Student: The target is a winged helix-turn-helix domain-containing protein from Moraxella.

Target sequence: MNNKQSNQITHADAVMAELAKGRHISYREMIIELGINHPKDIILKLRKAGQPIERYRVNHANGKHHYNFYLA

Starting nanobody: EVQLQASGGGFVQPGGSLRLSCAASGYTLSTNNVGWFRQAPGKEREFVSAIVNYRGDTTYYADSVKGRFTISRDNSKNTVYLQMNSLRAEDTATYYCAPAGHTSPGYGGEPRAYWGQGTQVTVSS

Predicted complex (target, then binder):
Amino acid sequence: MNNKQSNQITHADAVMAELAKGRHISYREMIIELGINHPKDIILKLRKAGQPIERYRVNHANGKHHYNFYLA
Amino acid sequence: EVQLQASGGGFVQPGGSLRLSCAASGYTLSTNNVGWFRQAPGKEREFVSAIVNYRGDTTYYADSVKGRFTISRDNSKNTVYLQMNSLRAEDTATYYCAPAGHTSPGYGGEPRAYWGQGTQVTVSS
């Protein structure tokens, strides 16, 4: 029996679960917490599947920034 | 104008059951993501459950309600339900339905744009 394939949660599934629960998630969190090597591709995949994912910018004191993604 | 209105709350003893309904005007529940949220006085709003249009209807639950609450939708009635079983005092709150993901104040919009008045659930011995 091929349990691994029938029970495997995809990276898109994992991100969608976090978004549906109301979490605002960053690329870094997707990488570190969910083990996703290419999180931009996952966001694009979910948007192409019709999910209303938006983002906002978070500015840091050192002049850098990141984006948080959420389900609109 | 889009509004989602929760109803079906009431007083119930611990261990009891209630079914909440979410009805919408100007919003098609069958093709959109819907969540249930709750807020007790003096506490932050928290996620309870969601049903999303992702790989069919996919459901999610907060850990505190898994196994006790069931979300479902009836597309013929444009209605989403939350069946609440084995209720506990900690479930006492005003319950709201809204588009899924609208539990966070950090996205810059009105977090209550679709919530309506909500419905009170009180679980007390």

Tutor: All complexes here are modeled, so the structures and binding outcomes are predictions, not measurements.

Student: Numbering each chain sequentially, what do Ala50→Val and Arg55→Pro do in the binder's CDR2?

Tutor: Predicted binding is greatly reduced. Ala50 only grazes the target's Ala20, while Arg55 forms a salt bridge with its Asp13. Proline cannot supply that charge and restricts the backbone, but the mutant has no reliable pose, and either change could be responsible.

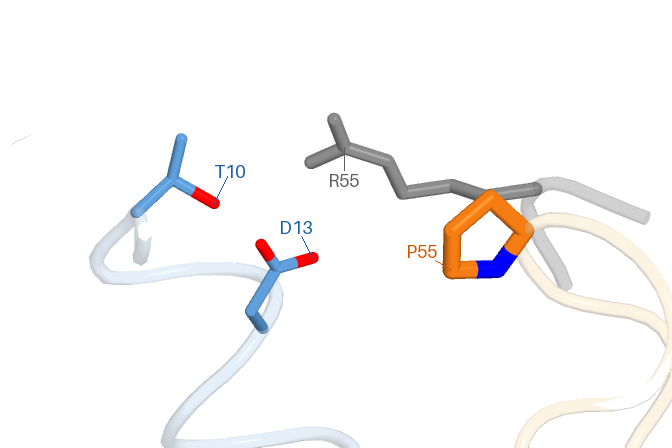
Arg55→Pro near target Thr10 and Asp13, with the old side chain gray, the new one orange and target residues blue. The close-ups each come from a single predicted structure, whose polar contacts are dashed; some don't hold up in repeat predictions, and the text doesn't count them.

Student: What about Tyr54→Gly in CDR2 with Thr103→Ser in CDR3?

Tutor: Predicted affinity falls sharply. Tyr54 hydrogen-bonds to the side chain and backbone of target Asp13 and packs against Asp13, Met16, Leu46 and Gln51. Thr103 merely brushes target Lys21 and Gly22. The mutant cannot be placed confidently; losing the tyrosine is the likelier cause, though this pair cannot prove it.

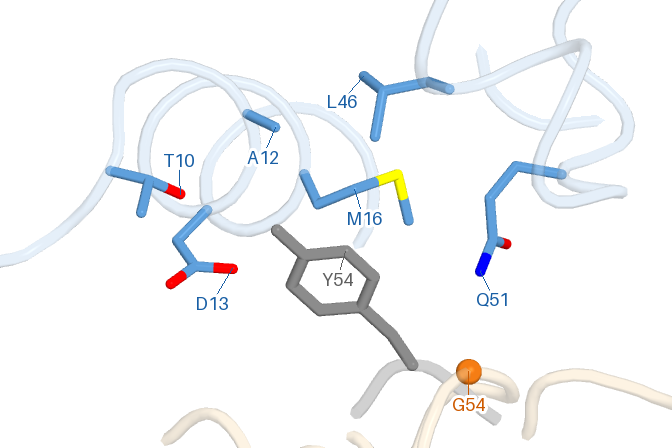
Tyr54→Gly with target Asp13, Met16, Leu46 and Gln51.

Student: And His102→Tyr with Ser104→Arg, both in CDR3?

Tutor: Predicted binding is essentially unchanged. Position 102 stays in marginal contact with target Leu71. Arg104 rests against target Tyr70, whereas serine only skimmed Gly22, but this brings no net benefit.

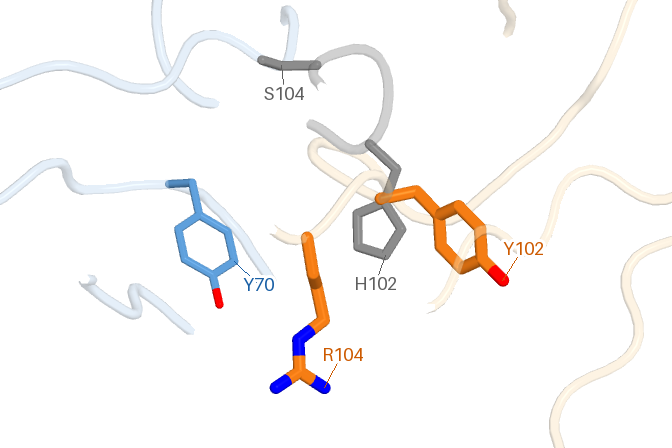
Ser104→Arg and His102→Tyr with target Tyr70, the old binder overlaid on the new pose.

Student: How does Tyr107→Asn fare, further along CDR3?

Tutor: It makes little predicted difference to binding. The tyrosine packs against target Tyr56, while asparagine only grazes Tyr56 and His24. That aromatic contact seems dispensable in the starting design.

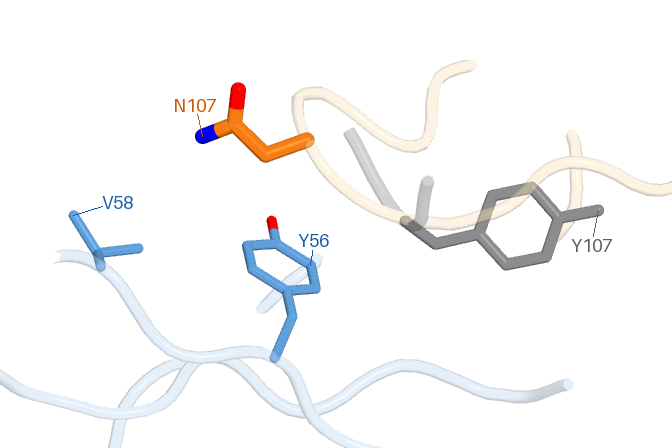
Tyr107→Asn with target Tyr56 and Val58, the old binder overlaid on the new pose.

Student: What happens with Asn32→Gly in CDR1 and Gly106→Tyr in CDR3?

Tutor: Predicted affinity increases, and this mutant becomes the running best, carrying both changes forward. Neither position touches the target steadily before or after, so contacts do not explain the gain, and neither change can take the credit alone.

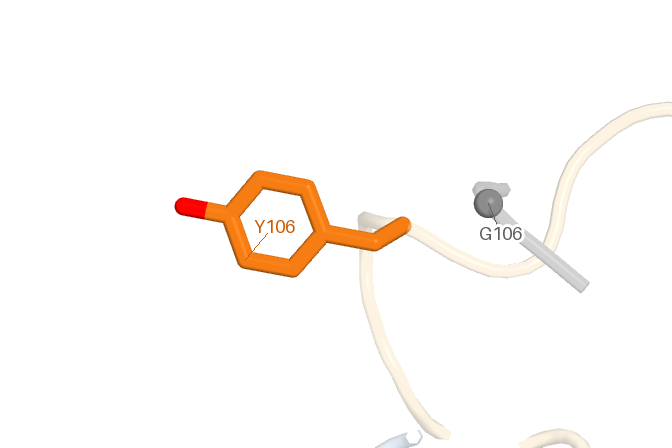
Gly106→Tyr, the old binder overlaid on the new pose, with no target residue close enough to draw.

Student: On that background, what does Gly101→Arg do in CDR3?

Tutor: The mutant is less likely to bind, by the model. Glycine's backbone hydrogen-bonds to target His24. Arginine loses that bond and lies against target Tyr70, Leu71 and Ala72, while the binder's His102 gains contact with target Gly22. The new packing apparently cannot replace what glycine provides.

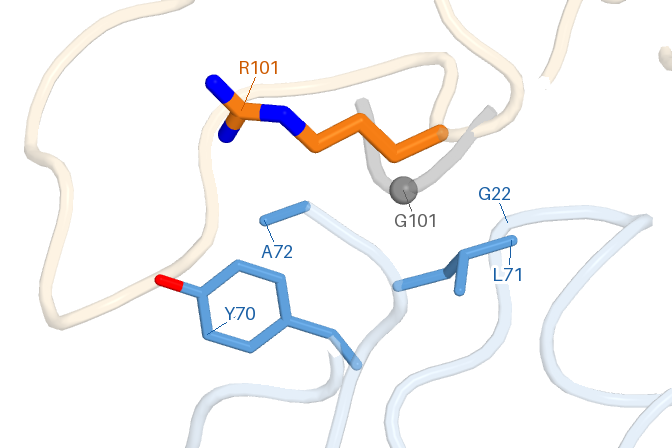
Gly101→Arg with target Gly22, Tyr70, Leu71 and Ala72.

Student: What about Tyr107→Asp and Ala113→Asp, also in CDR3?

Tutor: Together they are predicted to impair binding. In the running best, Tyr107 packs against target His24; aspartate makes no lasting contact, and position 113 has none either way. Since asparagine was tolerated at 107 earlier, the added negative charge or the new background may matter more than the ring alone.

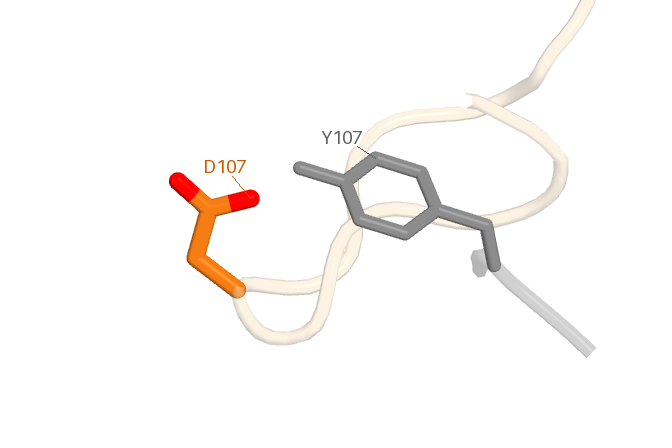
Tyr107→Asp, the old binder overlaid on the new pose, with no target residue close enough to draw.

Student: And Gly101→Ser?

Tutor: It is computed to be strongly unfavorable. Serine gains a backbone-to-backbone hydrogen bond with target Leu71 and touches Ala72, but the His24 bond disappears. Even a small side chain may disturb a loop shape that glycine permits.

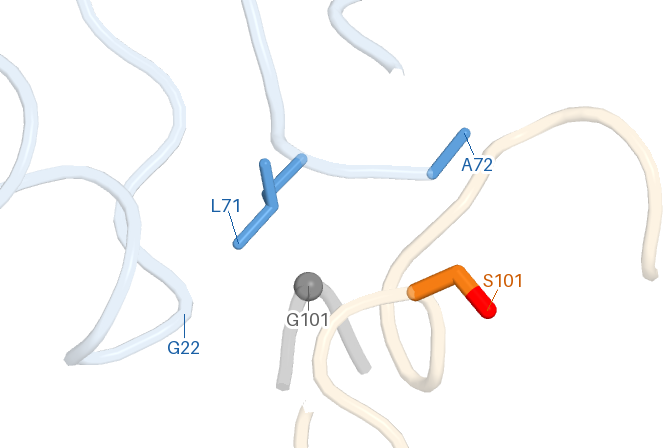
Gly101→Ser with target Gly22, Leu71 and Ala72.

Student: Back in CDR2, what does Ala50→Pro do?

Tutor: Predicted binding is reduced. Proline packs against target Ala20, which alanine only grazes, so the contact does not explain the loss. Its ring and missing amide hydrogen may strain the binder's backbone here.

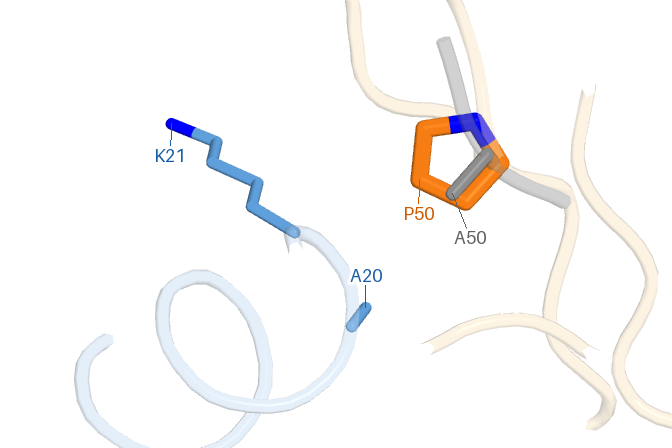
Ala50→Pro with target Ala20 and Lys21.

Student: How about Tyr54→Met?

Tutor: Predicted affinity decreases. Methionine keeps the packing on target Met16 but gives up the Asp13 hydrogen bonds and the packing on Asp13, Leu46 and Gln51. The binder's framework Tyr60 shifts from target Ala20 to Met16, and its Gly101 gains a backbone bond to Ala20. A flexible nonpolar chain seems to do only part of tyrosine's job.

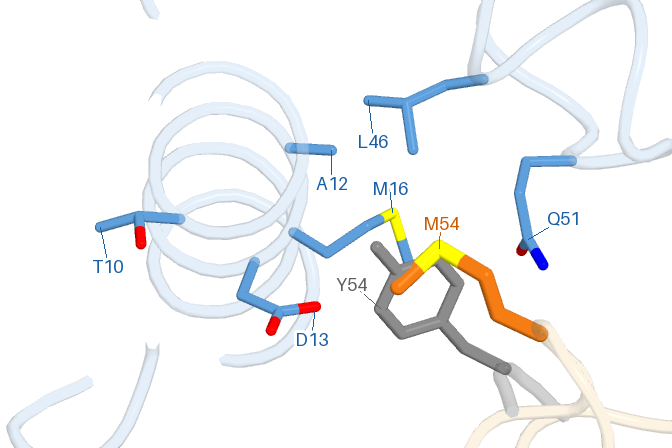
Tyr54→Met with target Asp13, Met16, Leu46 and Gln51.

Student: What comes of Asn53→Gly in CDR2 with Gly101→Ala?

Tutor: This mutant is far less likely to bind, by the model. Position 53 keeps its backbone hydrogen bond to target Gln51. Ala101 loses the His24 bond and touches target Ala72, while the binder's Tyr60 gains contact with Met16. The pattern at 101 resembles the earlier substitutions, although Gly53 could contribute too.

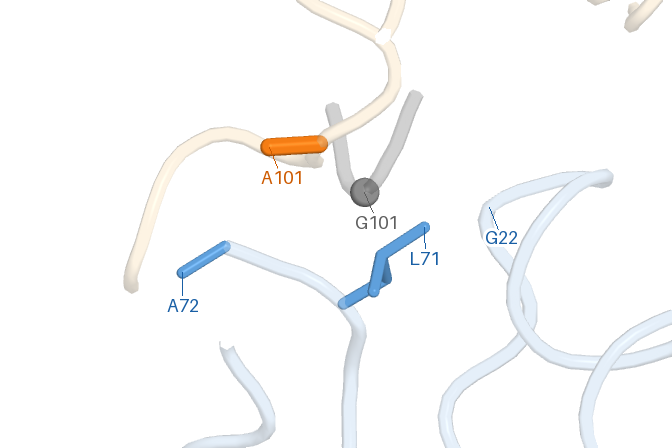
Gly101→Ala with target Gly22, Leu71 and Ala72.

Student: And Ala100→Thr in CDR3?

Tutor: Predicted binding stays about the same. Both residues pack against target Ala20. The binder's Gly101 gains a backbone bond with target Leu71, but its Asn33 loses a hydrogen bond to Gln51 and its Val52 loses packing on Met16. These shifts may cancel.

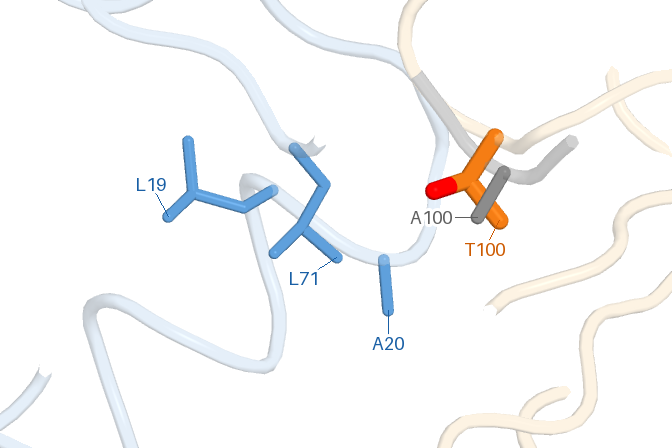
Ala100→Thr with target Leu19, Ala20 and Leu71.

Student: What does Thr103→Tyr do?

Tutor: Predicted affinity hardly moves. Tyrosine lies against target Gly22, which threonine only brushes. Glycine offers no side chain to pack around, which may be why the extra bulk earns nothing.

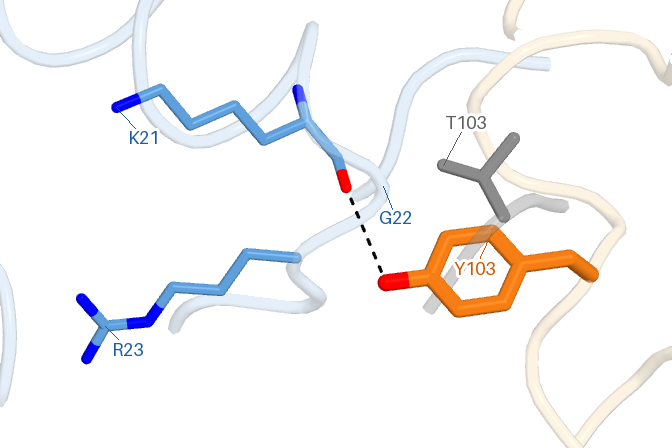
Thr103→Tyr with target Lys21, Gly22 and Arg23.

Student: What about Tyr54→Asn?

Tutor: It is predicted to impair binding severely. Asparagine loses the Asp13 hydrogen bonds and hardly reaches target Asp13, Leu46 or Gln51. Elsewhere in the binder, Tyr60 trades target Ala20 for Met16, Asn33 leaves Leu71, Gly101 bonds to Ala20's backbone and Tyr107 touches Ala72. Polarity without tyrosine's reach and nonpolar surface appears insufficient.

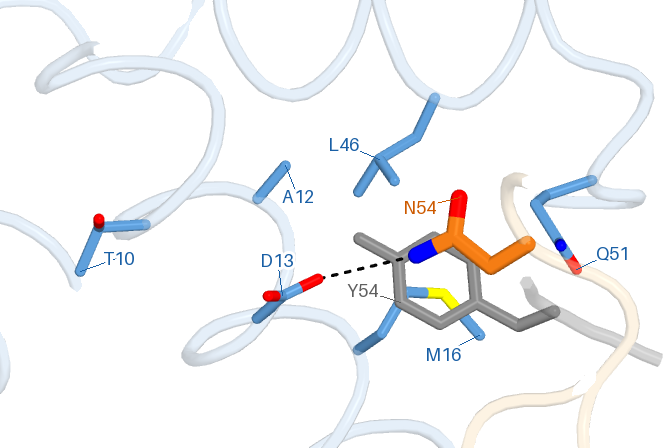
Tyr54→Asn with target Asp13, Met16, Leu46 and Gln51.

Student: And Ala100→Pro?

Tutor: Predicted binding is improved, making this the running best. Proline keeps alanine's packing on target Ala20 and adds Leu71, and the binder's Gly101 gains a backbone bond with Leu71 while retaining the one to His24. Thr100 also brought that new bond, so the advantage probably involves proline's nonpolar packing or its stiffening of the loop, without threonine's losses elsewhere.

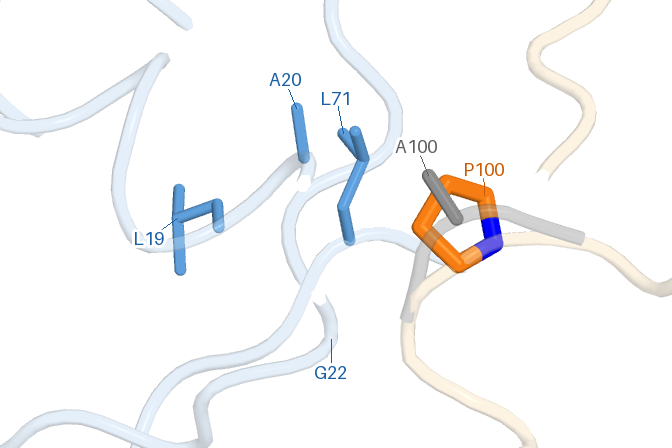
Ala100→Pro with target Leu19, Ala20, Gly22 and Leu71.

Student: With Pro100 in place, what does Gly101→Asp do?

Tutor: Predicted affinity drops steeply. The backbone bonds to target His24 and Leu71 vanish as aspartate settles against Tyr70 and Ala72. The binder's Pro100 also loses target Ala20 and Leu71, and its Tyr107 loses Tyr56, suggesting that much of the loop is displaced.

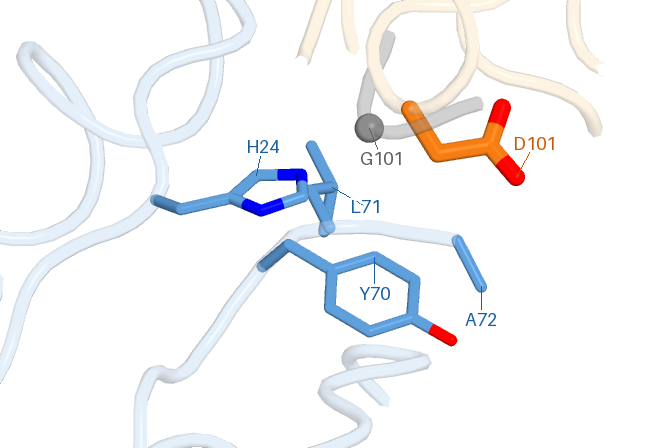
Gly101→Asp with target His24, Tyr70, Leu71 and Ala72.

Student: How does Thr28→Asp in CDR1 fare?

Tutor: It is computed to be roughly neutral for binding. Neither residue has steady contact with the target. The binder's Thr103 gains a hydrogen bond to the backbone of target Gly22, with no evident benefit, and the running best stands.

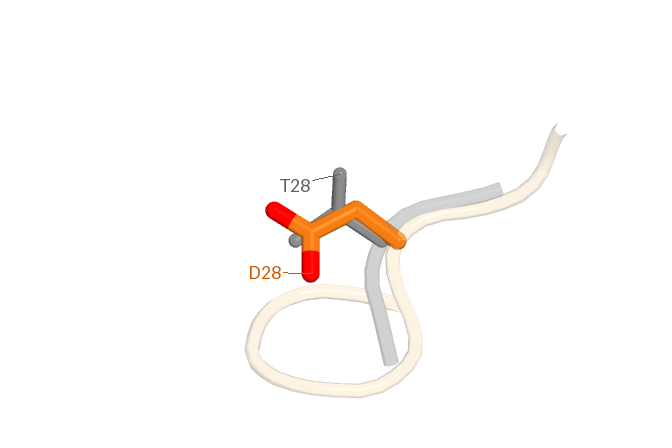
Thr28→Asp, with no target residue close enough to draw.

Student: Which design is best overall?

Tutor: The one combining Asn32→Gly, Gly106→Tyr and Ala100→Pro. Its predicted binding is greatly improved over the start, and its interface is modeled with confidence.

Final sequence: EVQLQASGGGFVQPGGSLRLSCAASGYTLSTGNVGWFRQAPGKEREFVSAIVNYRGDTTYYADSVKGRFTISRDNSKNTVYLQMNSLRAEDTATYYCAPPGHTSPYYGGEPRAYWGQGTQVTVSS

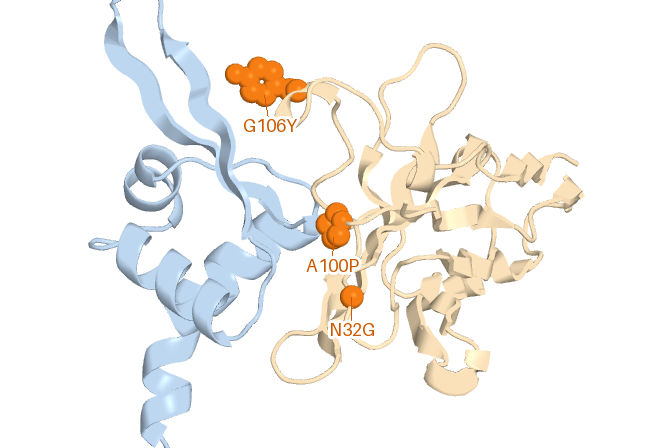
The final complex, with the target pale blue, the binder pale orange and side chains that differ from the start as orange spheres.

Student: So what does this target want from a binder?

Tutor: The predictions favor tyrosine at binder position 54, long enough to hydrogen-bond to target Asp13 while packing against Met16, Leu46 and Gln51. They also favor compact, nonpolar proline at 100 against target Ala20 and Leu71, followed by glycine at 101, whose backbone bonds to His24 and Leu71.

Around these, the binder's Arg55 pairs its positive charge with target Asp13, Asn33 and the backbone of Asn53 hydrogen-bond to Gln51, and Ala50, Val52, Phe47 and Tyr60 cover the target's helix from Met16 to Lys21. Tyr106 and Tyr107 rest on target Tyr56 in the final model. These supporting residues' individual value is less certain.

The predictions argue against replacing Tyr54, adding a side chain at 101 or putting proline at 50, and against the pairs Val50 with Pro55 and Asp107 with Asp113. Extra bulk at 102 to 104 brings no predicted gain, and new contacts seem to help only when the central ones survive.